The target was the immunity protein Imm1 from Microbacterium, with the sequence: MPFRTMTTLQTWVDDFRALGYDDAEILRVIPQDSEDGEDAGLIAARLRSVSTTFYVAPGSDHESTEWAVTFEPREDAAPLPAGRVMALSGELATLAALCSFLQARSEAFLAAARDGVG

The starting antibody Fv, numbered sequentially along each chain, was: VH: QITLKESGPTLVKPTQTLTLTCTVSGFGEDDRTAHWIRQPPGKALEWLGVIYRKGSKKYNAAFMSRLTITKDNSKNQVVLTMNNMDPVDTATYYCARPKHLQRYLQYWGQGTLVTVSS VL: DIQMTQSPSSLSASVGDRVTITCKASQDILEAVAWYQQKPGKAPKLLIYDATLRPTGVPDRFSGSGYGTDFTFTISSLQPEDIATYFCQQYKGKPRTFGQGTKLEIK

Backbone model:
């Protein structure tokens, strides 16, 4: 995926934050272990409501994008009181909005790359 | 829960080829990203190389001429082959892997001590 | 290669003491450093990643700080079970490289 660079993903996350979502500050762009010259990036979310890390990445498709949220496996159960569950639902809604935003950005990026590369 | 276990010979004669196998148990992944690291007695850890999820490889240049890392997804195994062993290669050998998509090493095997002795 | 220089090489402290270990990278690695604990005869255990972050299950007495080239690992109140060797690792570049380690002993 040509858009999966640190620079491009950071730009997109910064643009998403500018939309004013309350929970967008939980997002980070981190380097991914890759053979592609160490410039590959990944979006991670560390939610405040639960101590589980989430990753936001496109599917394994080479030409198509399907952005998804991956839940890291936990070693232990995470009992959450109702207030923390309410906070979690808000954070998950923000991640869903991020996926939709990134879907549009990645489709536009790929369309521009095809026009420019041939 | 992911676990890793190194297996193979614990004694190797100089000039022989070392073959170590890392068996991965836990969550089913078709693609096994794995690192090999060794620790000579009383010394710092040395990174040997990595095989990525899609089968590409990177080796430490210091070992590149005699090192091969392969994988067998049908057996959930990653294999280290190191040719022309020398007594200075005596070390505990570890396999390790990152958490999903990360660049640091969360999961480590117990290690296996390999002694190279004439 | 990016060299990680760790200090001190050994350290002796009392239960309850604040313990500090440092690593210096030979070039800018941003936050791409992890800290590991290795008890005798055991595999390394990840305590800190991305310079400051603790994995789930790691006690909050372990912390990290730094950015760029200078990194610090701290145990806020040393416990008897913290006897181990501690070392840093950079993952900004390949080969991955490790500090020489700090052997921590309890007085």
């Amino acid at each position: 995926m040509p858009f999966r660079t640190m620079t491009t993903l950071q730009t997109w996350v910064d643009d998403f934050r500018a939309l004013g979502y309350d929970d967008a500050e939980i997002l980070r762009v981190i380097p991914q272990d890759s053979e592609d010259g160490e410039d590959a990036g990944l979006i991670a979310a560390r939610l405040r409501s639960v101590s589980t890390t989430f990753y936001v990445a496109p599917g394994s498709d080479h030409e198509s994008t399907e952005w998804a949220v991956t839940f890291e496996p936990r070693e232990d159960a995470a009992p959450l009181p109702a207030g923390r569950v309410m906070a979690l639902s808000g954070e998950l809604a923000t991640l869903a909005a991020l996926c939709s935003f990134l879907q549009a950005r990645s489709e536009a990026f790929l369309a521009a790359a095809r026009d420019g590369v041939g | 829960q992911i676990t890793l276990k190194e297996s193979g010979p614990t004694l190797v004669k100089p000039t022989q080829t070392l073959t170590l196998t890392c068996t991965v148990s836990g969550f089913g992944e078709d693609d096994r990203t794995a690192h090999w690291i060794r620790q000579p007695p009383g010394k710092a850890l040395e990174w040997l190389g990595v095989i990525y999820r899609k089968g590409s490889k990177k080796y430490n240049a210091a070992f590149m001429s005699r090192l091969t890392i392969t994988k067998d997804n049908s057996k959930n195994q990653v294999v280290l082959t190191m040719n022309n062993m020398d007594p200075v290669d005596t070390a505990t050998y570890y396999c390790a892997r990152p958490k999903h998509l990360q660049r640091y090493l969360q999961y480590w095997g117990q290690g296996t001590l390999v002694t190279v002795s004439s | 290669d990016i060299q990680m220089t760790q200090s001190p090489s050994s350290l002796s402290a009392s239960v309850g003491d604040r313990v500090t270990i440092t690593c210096k990278a030979s070039q800018d690695i941003l936050e791409a450093v992890a800290w590991y604990q290795q008890k005798p005869g055991k595999a390394p255990k990840l305590l800190i990643y991305d310079a400051t972050l603790r994995p789930t299950g790691v006690p909050d007495r372990f912390s990290g700080s730094g950015y760029g080239t200078d990194f610090t690992f701290t145990i806020s109140s040393l416990q008897p079970e913290d006897i181990a060797t501690y070392f840093c690792q950079q993952y900004k570049g390949k080969p991955r490289t490790f500090g020489q380690g700090t052997k921590l002993e309890i007085k």

All structures and outcomes described here were predicted by computation rather than measured.

The first trial changed heavy-chain lysine 58 to arginine, light-chain leucine 53 to lysine and light-chain arginine 96 to asparagine. Predicted binding fell relative to the starting design, which remained the template, meaning the best design so far. Neither antibody could be placed reliably on the target, so contacts could not explain the decline.

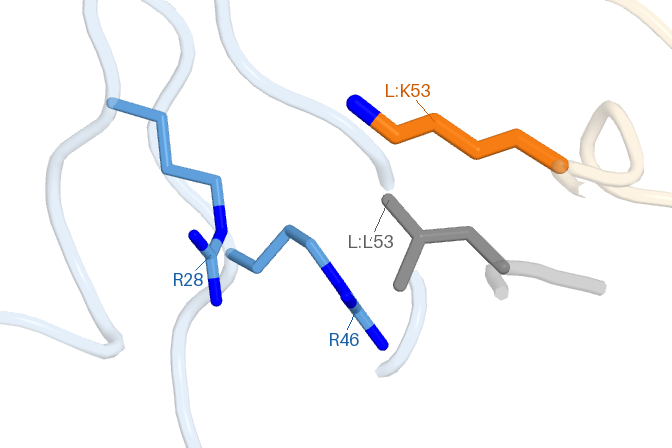
Light-chain leucine 53 to lysine is shown with target Arg28 and Arg46, with the old side chain gray, the new one orange and target residues blue. Here and below, any dashes link polar atoms that lie close in one sampled model; some don't hold up in repeat predictions, and the text doesn't count them.

The binder bearing heavy-chain tyrosine 52 to tryptophan and lysine 99 to isoleucine was predicted to engage the target about as tightly as the template. Enlarging an aromatic ring in CDR-H2 while removing a charge from CDR-H3 left the binding mode unresolved, and neither mutation was kept.

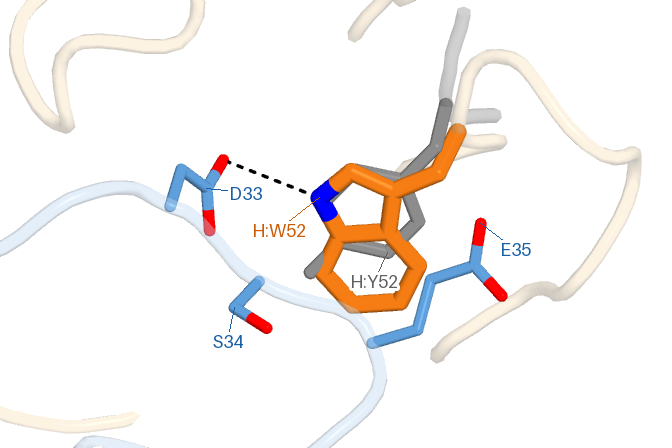
Heavy-chain tyrosine 52 to tryptophan is shown with target Asp33, Ser34 and Glu35.

Once heavy-chain lysine 99 to proline and light-chain leucine 53 to phenylalanine were introduced, the modelled grip was about as firm as the template's. A more rigid residue in CDR-H3 and an aromatic one in CDR-L2 still gave no dependable placement, and the template stood.

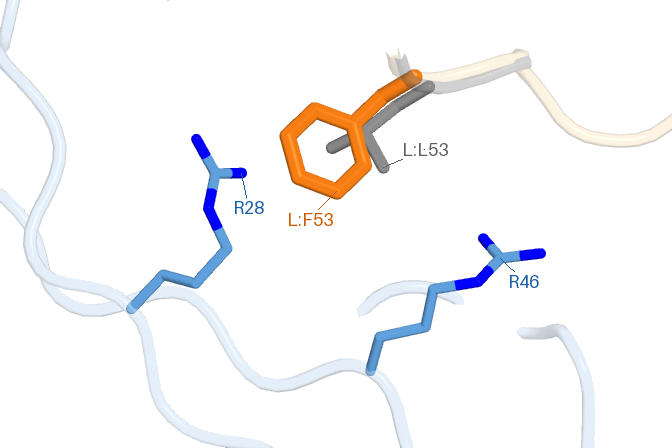
Light-chain leucine 53 to phenylalanine is shown with target Arg28 and Arg46.

For light-chain aspartate 50 to asparagine, leucine 53 to isoleucine and lysine 94 to threonine, the model suggested poorer recognition than with the template. The mutations removed charges from CDR-L2 and CDR-L3, but without a credible complex the cause was unclear. They were discarded.

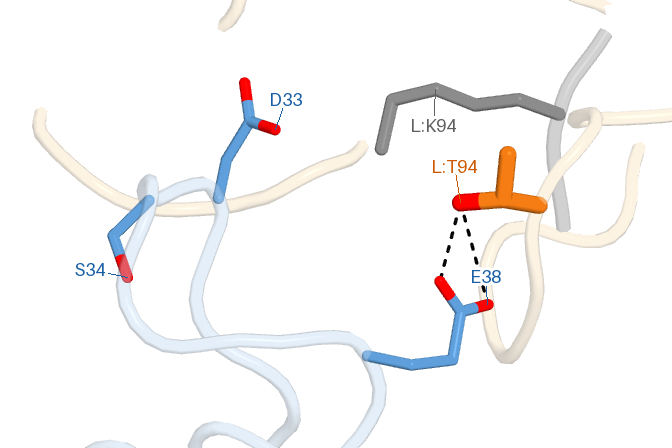
Light-chain lysine 94 to threonine is shown with target Asp33, Ser34 and Glu38.

With heavy-chain glutamine 102 to arginine and light-chain alanine 32 to valine, the binder was expected to bind far more avidly than the template. A defined complex emerged. In CDR-H3, Arg102 lay against the target's strand residues Ile30 and Leu42 and formed a salt bridge with its loop residue Glu72, while Val32 in CDR-L1 rested on target Pro31. Arginine offers both a hydrocarbon stem and a charged tip, which plausibly suited a nonpolar patch bordered by an acid, and valine offers proline more surface than alanine does. Their shares of the gain could not be separated, and both entered the template.

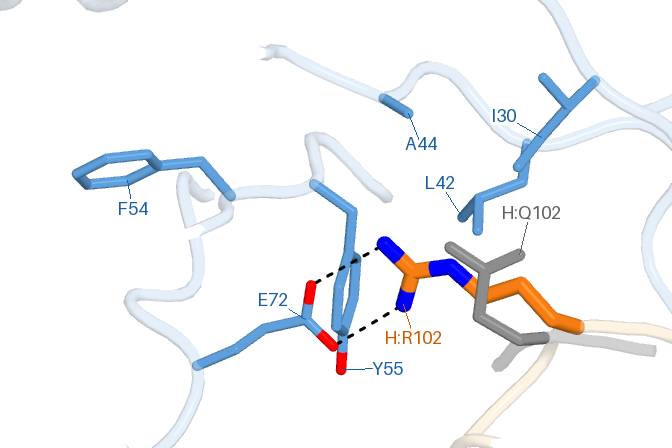
Heavy-chain glutamine 102 to arginine is shown with target Ile30, Leu42, Ala44, Phe54, Tyr55 and Glu72.

The next trial combined heavy-chain tyrosine 52 to tryptophan with light-chain leucine 53 to tryptophan and lysine 92 to tryptophan, and predicted binding rose above the template's. Heavy-chain Trp52 kept the hydrogen bond and packing with target Asp33 but leaned on Asp36 and Gly37 instead of Ser34 and Glu35. Nearby, heavy-chain Arg53 came against target Glu35, and heavy-chain Lys54 gained a backbone hydrogen bond to that glutamate and contact with Asp36. Heavy-chain Arg103 lost its hydrogen bond to the target's Gln32 backbone.

Light-chain Trp53 covered target Arg46, as leucine had, and light-chain position 92 made no persistent contact before or after. A better seating of CDR-H2 on the acidic loop may have contributed, although no mutation was isolated. All three were carried forward.

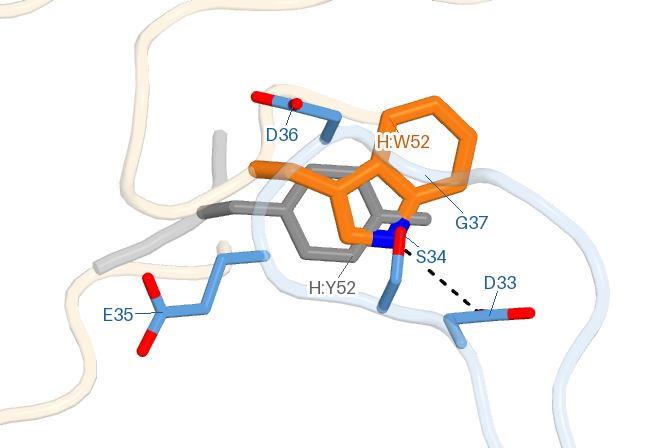
Heavy-chain tyrosine 52 to tryptophan is shown with target Asp33 through Gly37.

A variant carrying heavy-chain lysine 54 to tyrosine and light-chain tryptophan 53 to glutamate was computed to engage far less tightly than the template, and could no longer be positioned reliably. Heavy-chain Lys54 had held target Glu35 through both backbone and charge, while light-chain Trp53 had lain on target Arg46. Tyrosine cannot form that salt bridge and glutamate lacks a broad ring, so either loss may have mattered. The variant was rejected.

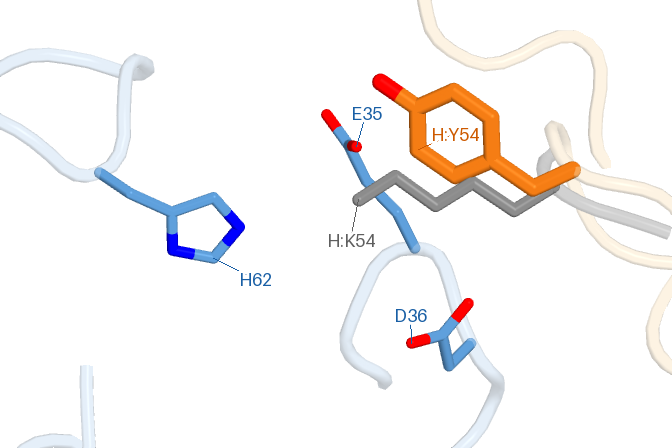
Heavy-chain lysine 54 to tyrosine, laid onto the earlier design's pose, is shown with target Glu35, Asp36 and His62.

After heavy-chain tryptophan 52 to tyrosine and leucine 101 to proline, the predicted grip was looser than the template's. The binder's Tyr52 retained target Asp33 and Gly37, but neither it nor heavy-chain Lys54 lay against Asp36. Heavy-chain Pro101 preserved leucine's contacts with target Leu42 and Tyr55 and added a backbone hydrogen bond to Gln32, and light-chain Lys94 paired with target Asp33. Reduced coverage of Asp36, or strain from proline, may have outweighed these gains. The template was retained.

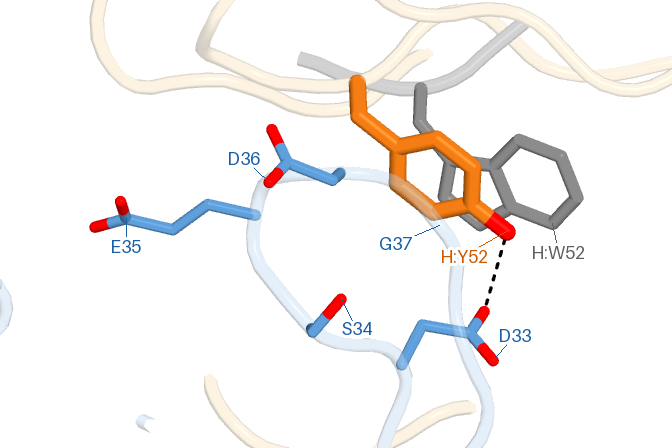
Heavy-chain tryptophan 52 to tyrosine is shown with target Asp33 through Gly37.

The model suggested that heavy-chain leucine 101 to arginine with light-chain threonine 52 to aspartate enhanced recognition over the template. Where threonine had made no lasting contact, light-chain Asp52 formed salt bridges with target Arg28 and Arg46, matching a basic patch with an acid. Heavy-chain Arg101 still lay on target Leu42 and Tyr55 and added packing and a backbone hydrogen bond with Gln32, although it approached the like charge of Arg4.

Light-chain Asp50 also gained a backbone hydrogen bond to target Arg28, and light-chain Trp53 and Trp92 reached target Thr53 and Met6, respectively. Together the additions apparently outweighed any repulsion and the loss of contact between heavy-chain Arg103 and target Gln32. Both mutations joined the template.

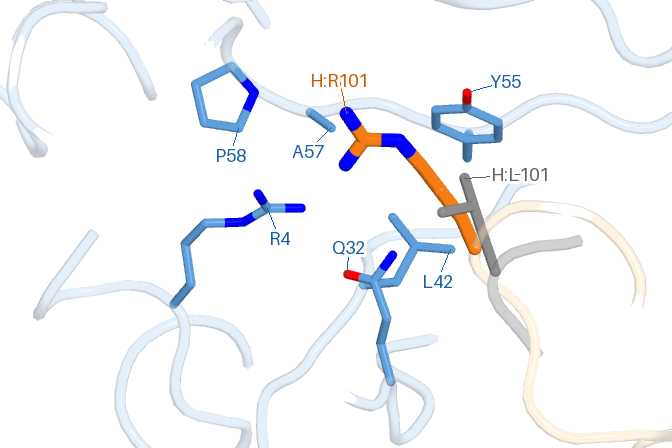
Heavy-chain leucine 101 to arginine is shown with target Arg4, Gln32, Leu42 and Tyr55.

With heavy-chain lysine 99 to leucine, heavy-chain arginine 103 to threonine and light-chain tyrosine 91 to serine, binding was expected to be much less avid than the template's. Heavy-chain Leu99 only grazed target Glu72, lysine's former salt-bridge partner. Heavy-chain Thr103 stayed against target Pro31 and Asp33 but gave up the bridges to Asp33 and Asp39, while light-chain Ser91 added only a faint touch on target Pro31. Heavy-chain Trp52 also slid off target Asp36 and Gly37. Stripping positive charge from CDR-H3 was a likely cause, and nothing was kept.

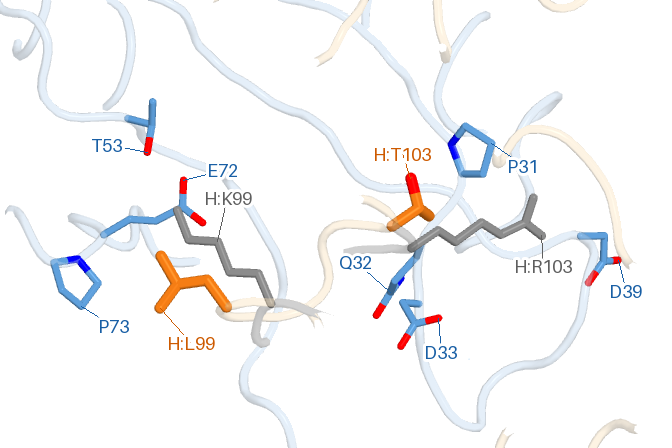
Heavy-chain arginine 103 to threonine and lysine 99 to leucine are shown with target Pro31, Asp33, Asp39 and Glu72.

Heavy-chain tryptophan 52 to tyrosine, heavy-chain arginine 53 to lysine and light-chain tryptophan 53 to phenylalanine together lowered predicted binding relative to the template. Each replacement kept its predecessor's partners, yet the light chain lost the links from its Asp50, Trp92 and Lys94 to target Arg28, Met6 and Asp39, respectively. The smaller side chains may have supported the surrounding interface less well, and they were not adopted.

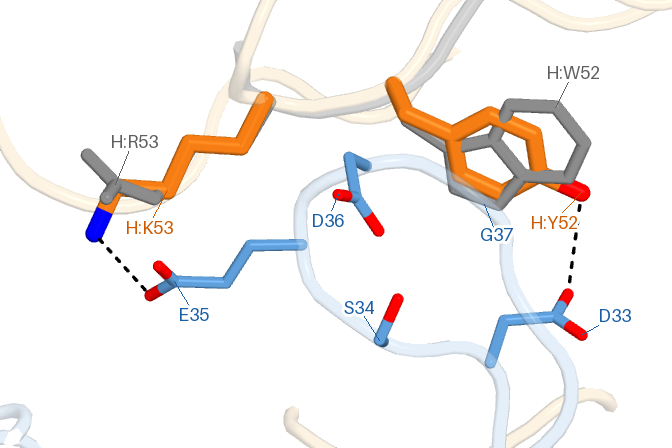
Heavy-chain tryptophan 52 to tyrosine and arginine 53 to lysine are shown with target Asp33 through Gly37.

The binder bearing heavy-chain lysine 99 to phenylalanine, heavy-chain arginine 103 to lysine and light-chain arginine 96 to valine was predicted to engage far less tightly than the template. Heavy-chain Phe99 touched target Glu72 without pairing with its charge, and light-chain Val96 lost the salt bridge to target Asp33. Heavy-chain Lys103 bridged to Asp33 but not Asp39, perhaps because its compact amine spans less than arginine's forked tip. Light-chain Lys94 also left Asp39 for Asp33. Unpaired target acids probably contributed to the drop, and the template stood.

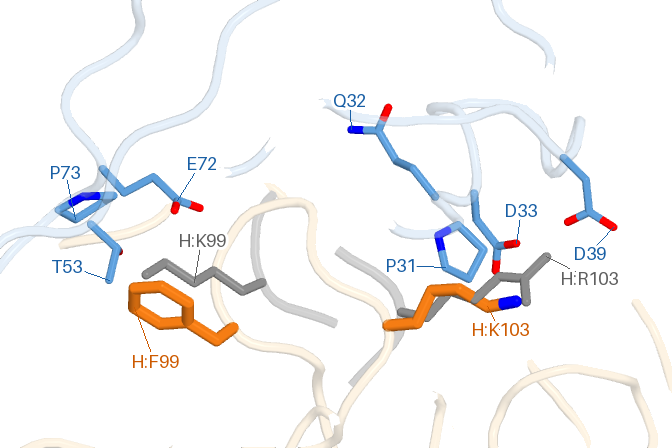
Heavy-chain arginine 103 to lysine and lysine 99 to phenylalanine are shown with target Asp33, Asp39 and Glu72.

Once heavy-chain serine 56 to arginine and arginine 103 to histidine were made, the modelled grip was far looser than the template's. The binder's Arg56 hydrogen-bonded to the target backbone at Ser34 instead of Asp36, and its neighbour Trp52 shifted toward target Ser34 and Glu35. Heavy-chain His103, shorter and mostly neutral, traded salt bridges with target Asp33 and Asp39 for a hydrogen bond to the Asp33 backbone. Lost charge pairing and a displaced CDR-H2 were both plausible causes. Neither mutation was retained.

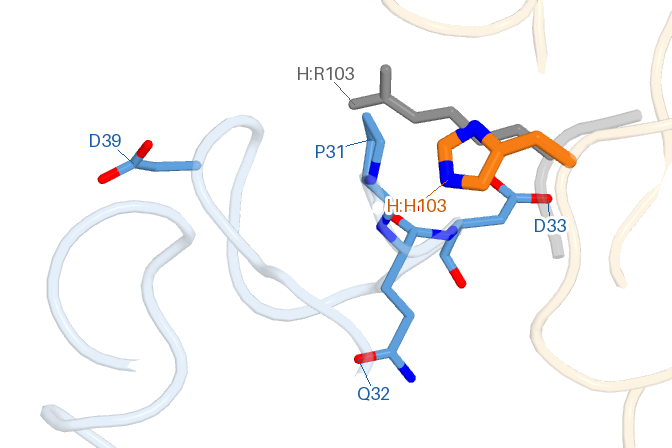
Heavy-chain arginine 103 to histidine is shown with target Pro31, Gln32, Asp33 and Asp39.

According to the model, heavy-chain arginine 102 to lysine with light-chain tryptophan 53 to arginine hindered recognition compared with the template. The antibody shifted on the target. Heavy-chain Lys102 hydrogen-bonded to target Tyr55 in place of the contacts with Ile30 and Glu72, and heavy-chain Lys99 also lost its bridge to Glu72. Light-chain Arg53 hydrogen-bonded to target Thr53 and the Ser51 backbone but put a positive charge beside Arg46. A new bridge from light-chain Glu31 to Arg46 apparently did not compensate, and the template was kept.

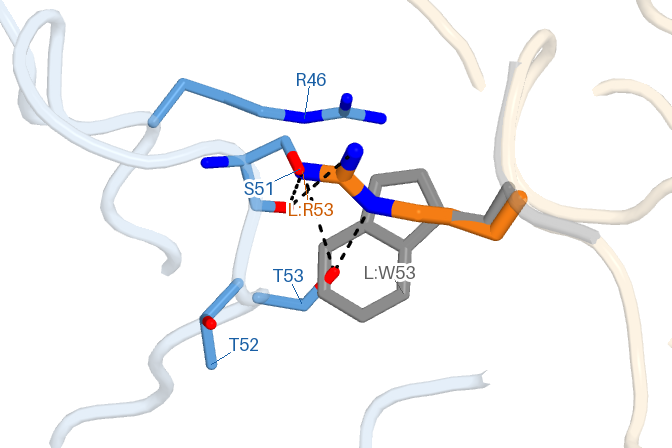
Light-chain tryptophan 53 to arginine is shown with target Arg46, Ser51 and Thr53, the old binder laid onto the new pose.

With heavy-chain tryptophan 52 to alanine, heavy-chain arginine 103 to lysine and light-chain valine 32 to isoleucine, the binder was expected to bind much less avidly than the template. No trustworthy complex remained to inspect. The original residues had together covered target Pro31, Asp33, Asp36, Gly37 and Asp39, so this stretch may have lost its support at several points at once. The mutations were dropped.

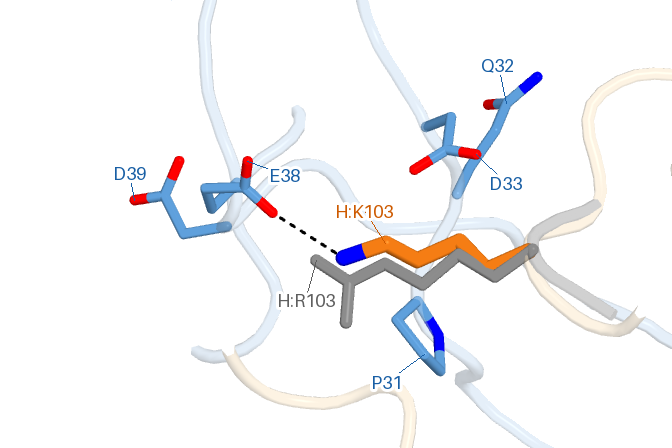
Heavy-chain arginine 103 to lysine is shown with target Pro31, Gln32, Asp33, Glu38 and Asp39.

Light-chain tryptophan 53 to glutamine and arginine 96 to lysine brought predicted binding far below the template's. The binder's Lys96 preserved the salt bridge to target Asp33, whereas its Gln53 merely brushed target Arg46, Ser51 and Thr52. The antibody moved, and CDR-H2 lost contacts with target Glu35 and Asp36. Removing the aromatic support on Arg46 and Thr53 may have unsettled the whole complex, although a contribution from the lysine could not be excluded. The template was unchanged.

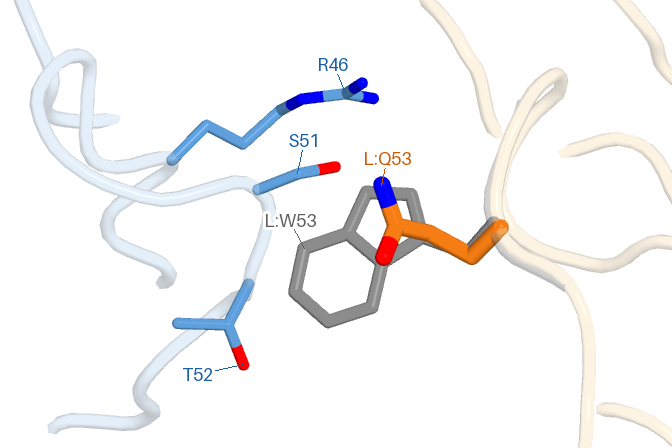
Light-chain tryptophan 53 to glutamine is shown with target Arg46, Ser51 and Thr52, the old binder laid onto the new pose.

The best design was therefore that of the ninth trial, which differed from the start by heavy-chain Trp52, Arg101 and Arg102 and light-chain Val32, Asp52, Trp53 and Trp92. It was predicted to bind far better than the starting antibody, although its interface was modelled with only moderate confidence.

Its sequence was: VH: QITLKESGPTLVKPTQTLTLTCTVSGFGEDDRTAHWIRQPPGKALEWLGVIWRKGSKKYNAAFMSRLTITKDNSKNQVVLTMNNMDPVDTATYYCARPKHRRRYLQYWGQGTLVTVSS VL: DIQMTQSPSSLSASVGDRVTITCKASQDILEVVAWYQQKPGKAPKLLIYDADWRPTGVPDRFSGSGYGTDFTFTISSLQPEDIATYFCQQYWGKPRTFGQGTKLEIK

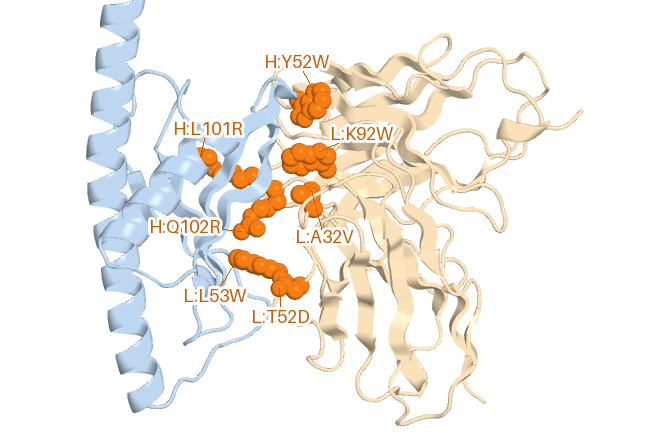
The whole final complex is shown with the target pale blue, the binder pale orange and side chains differing from the start as orange spheres.

Overall, the predictions favored positive side chains facing the target's acids: heavy-chain Arg103 and light-chain Lys94 and Arg96 around Asp33 and Asp39, heavy-chain Arg53 and Lys54 at Glu35, and heavy-chain Lys99 and Arg102 at Glu72. The target's Arg28 and Arg46 were instead suited by an acid at light-chain position 52 with tryptophan beside it. Favored packing came from heavy-chain Trp52 on the acidic loop, light-chain Val32 on target Pro31, and the long side chains of heavy-chain Arg101 and Arg102 over target Ile30, Leu42 and Tyr55. Because mutations came in groups, each preference remained an inference. With that limit, the predictions argued against removing positive charge opposite the acids, treating lysine as equivalent to arginine, shrinking the tryptophans at heavy-chain 52 and light-chain 53, or placing a positive side chain beside target Arg46.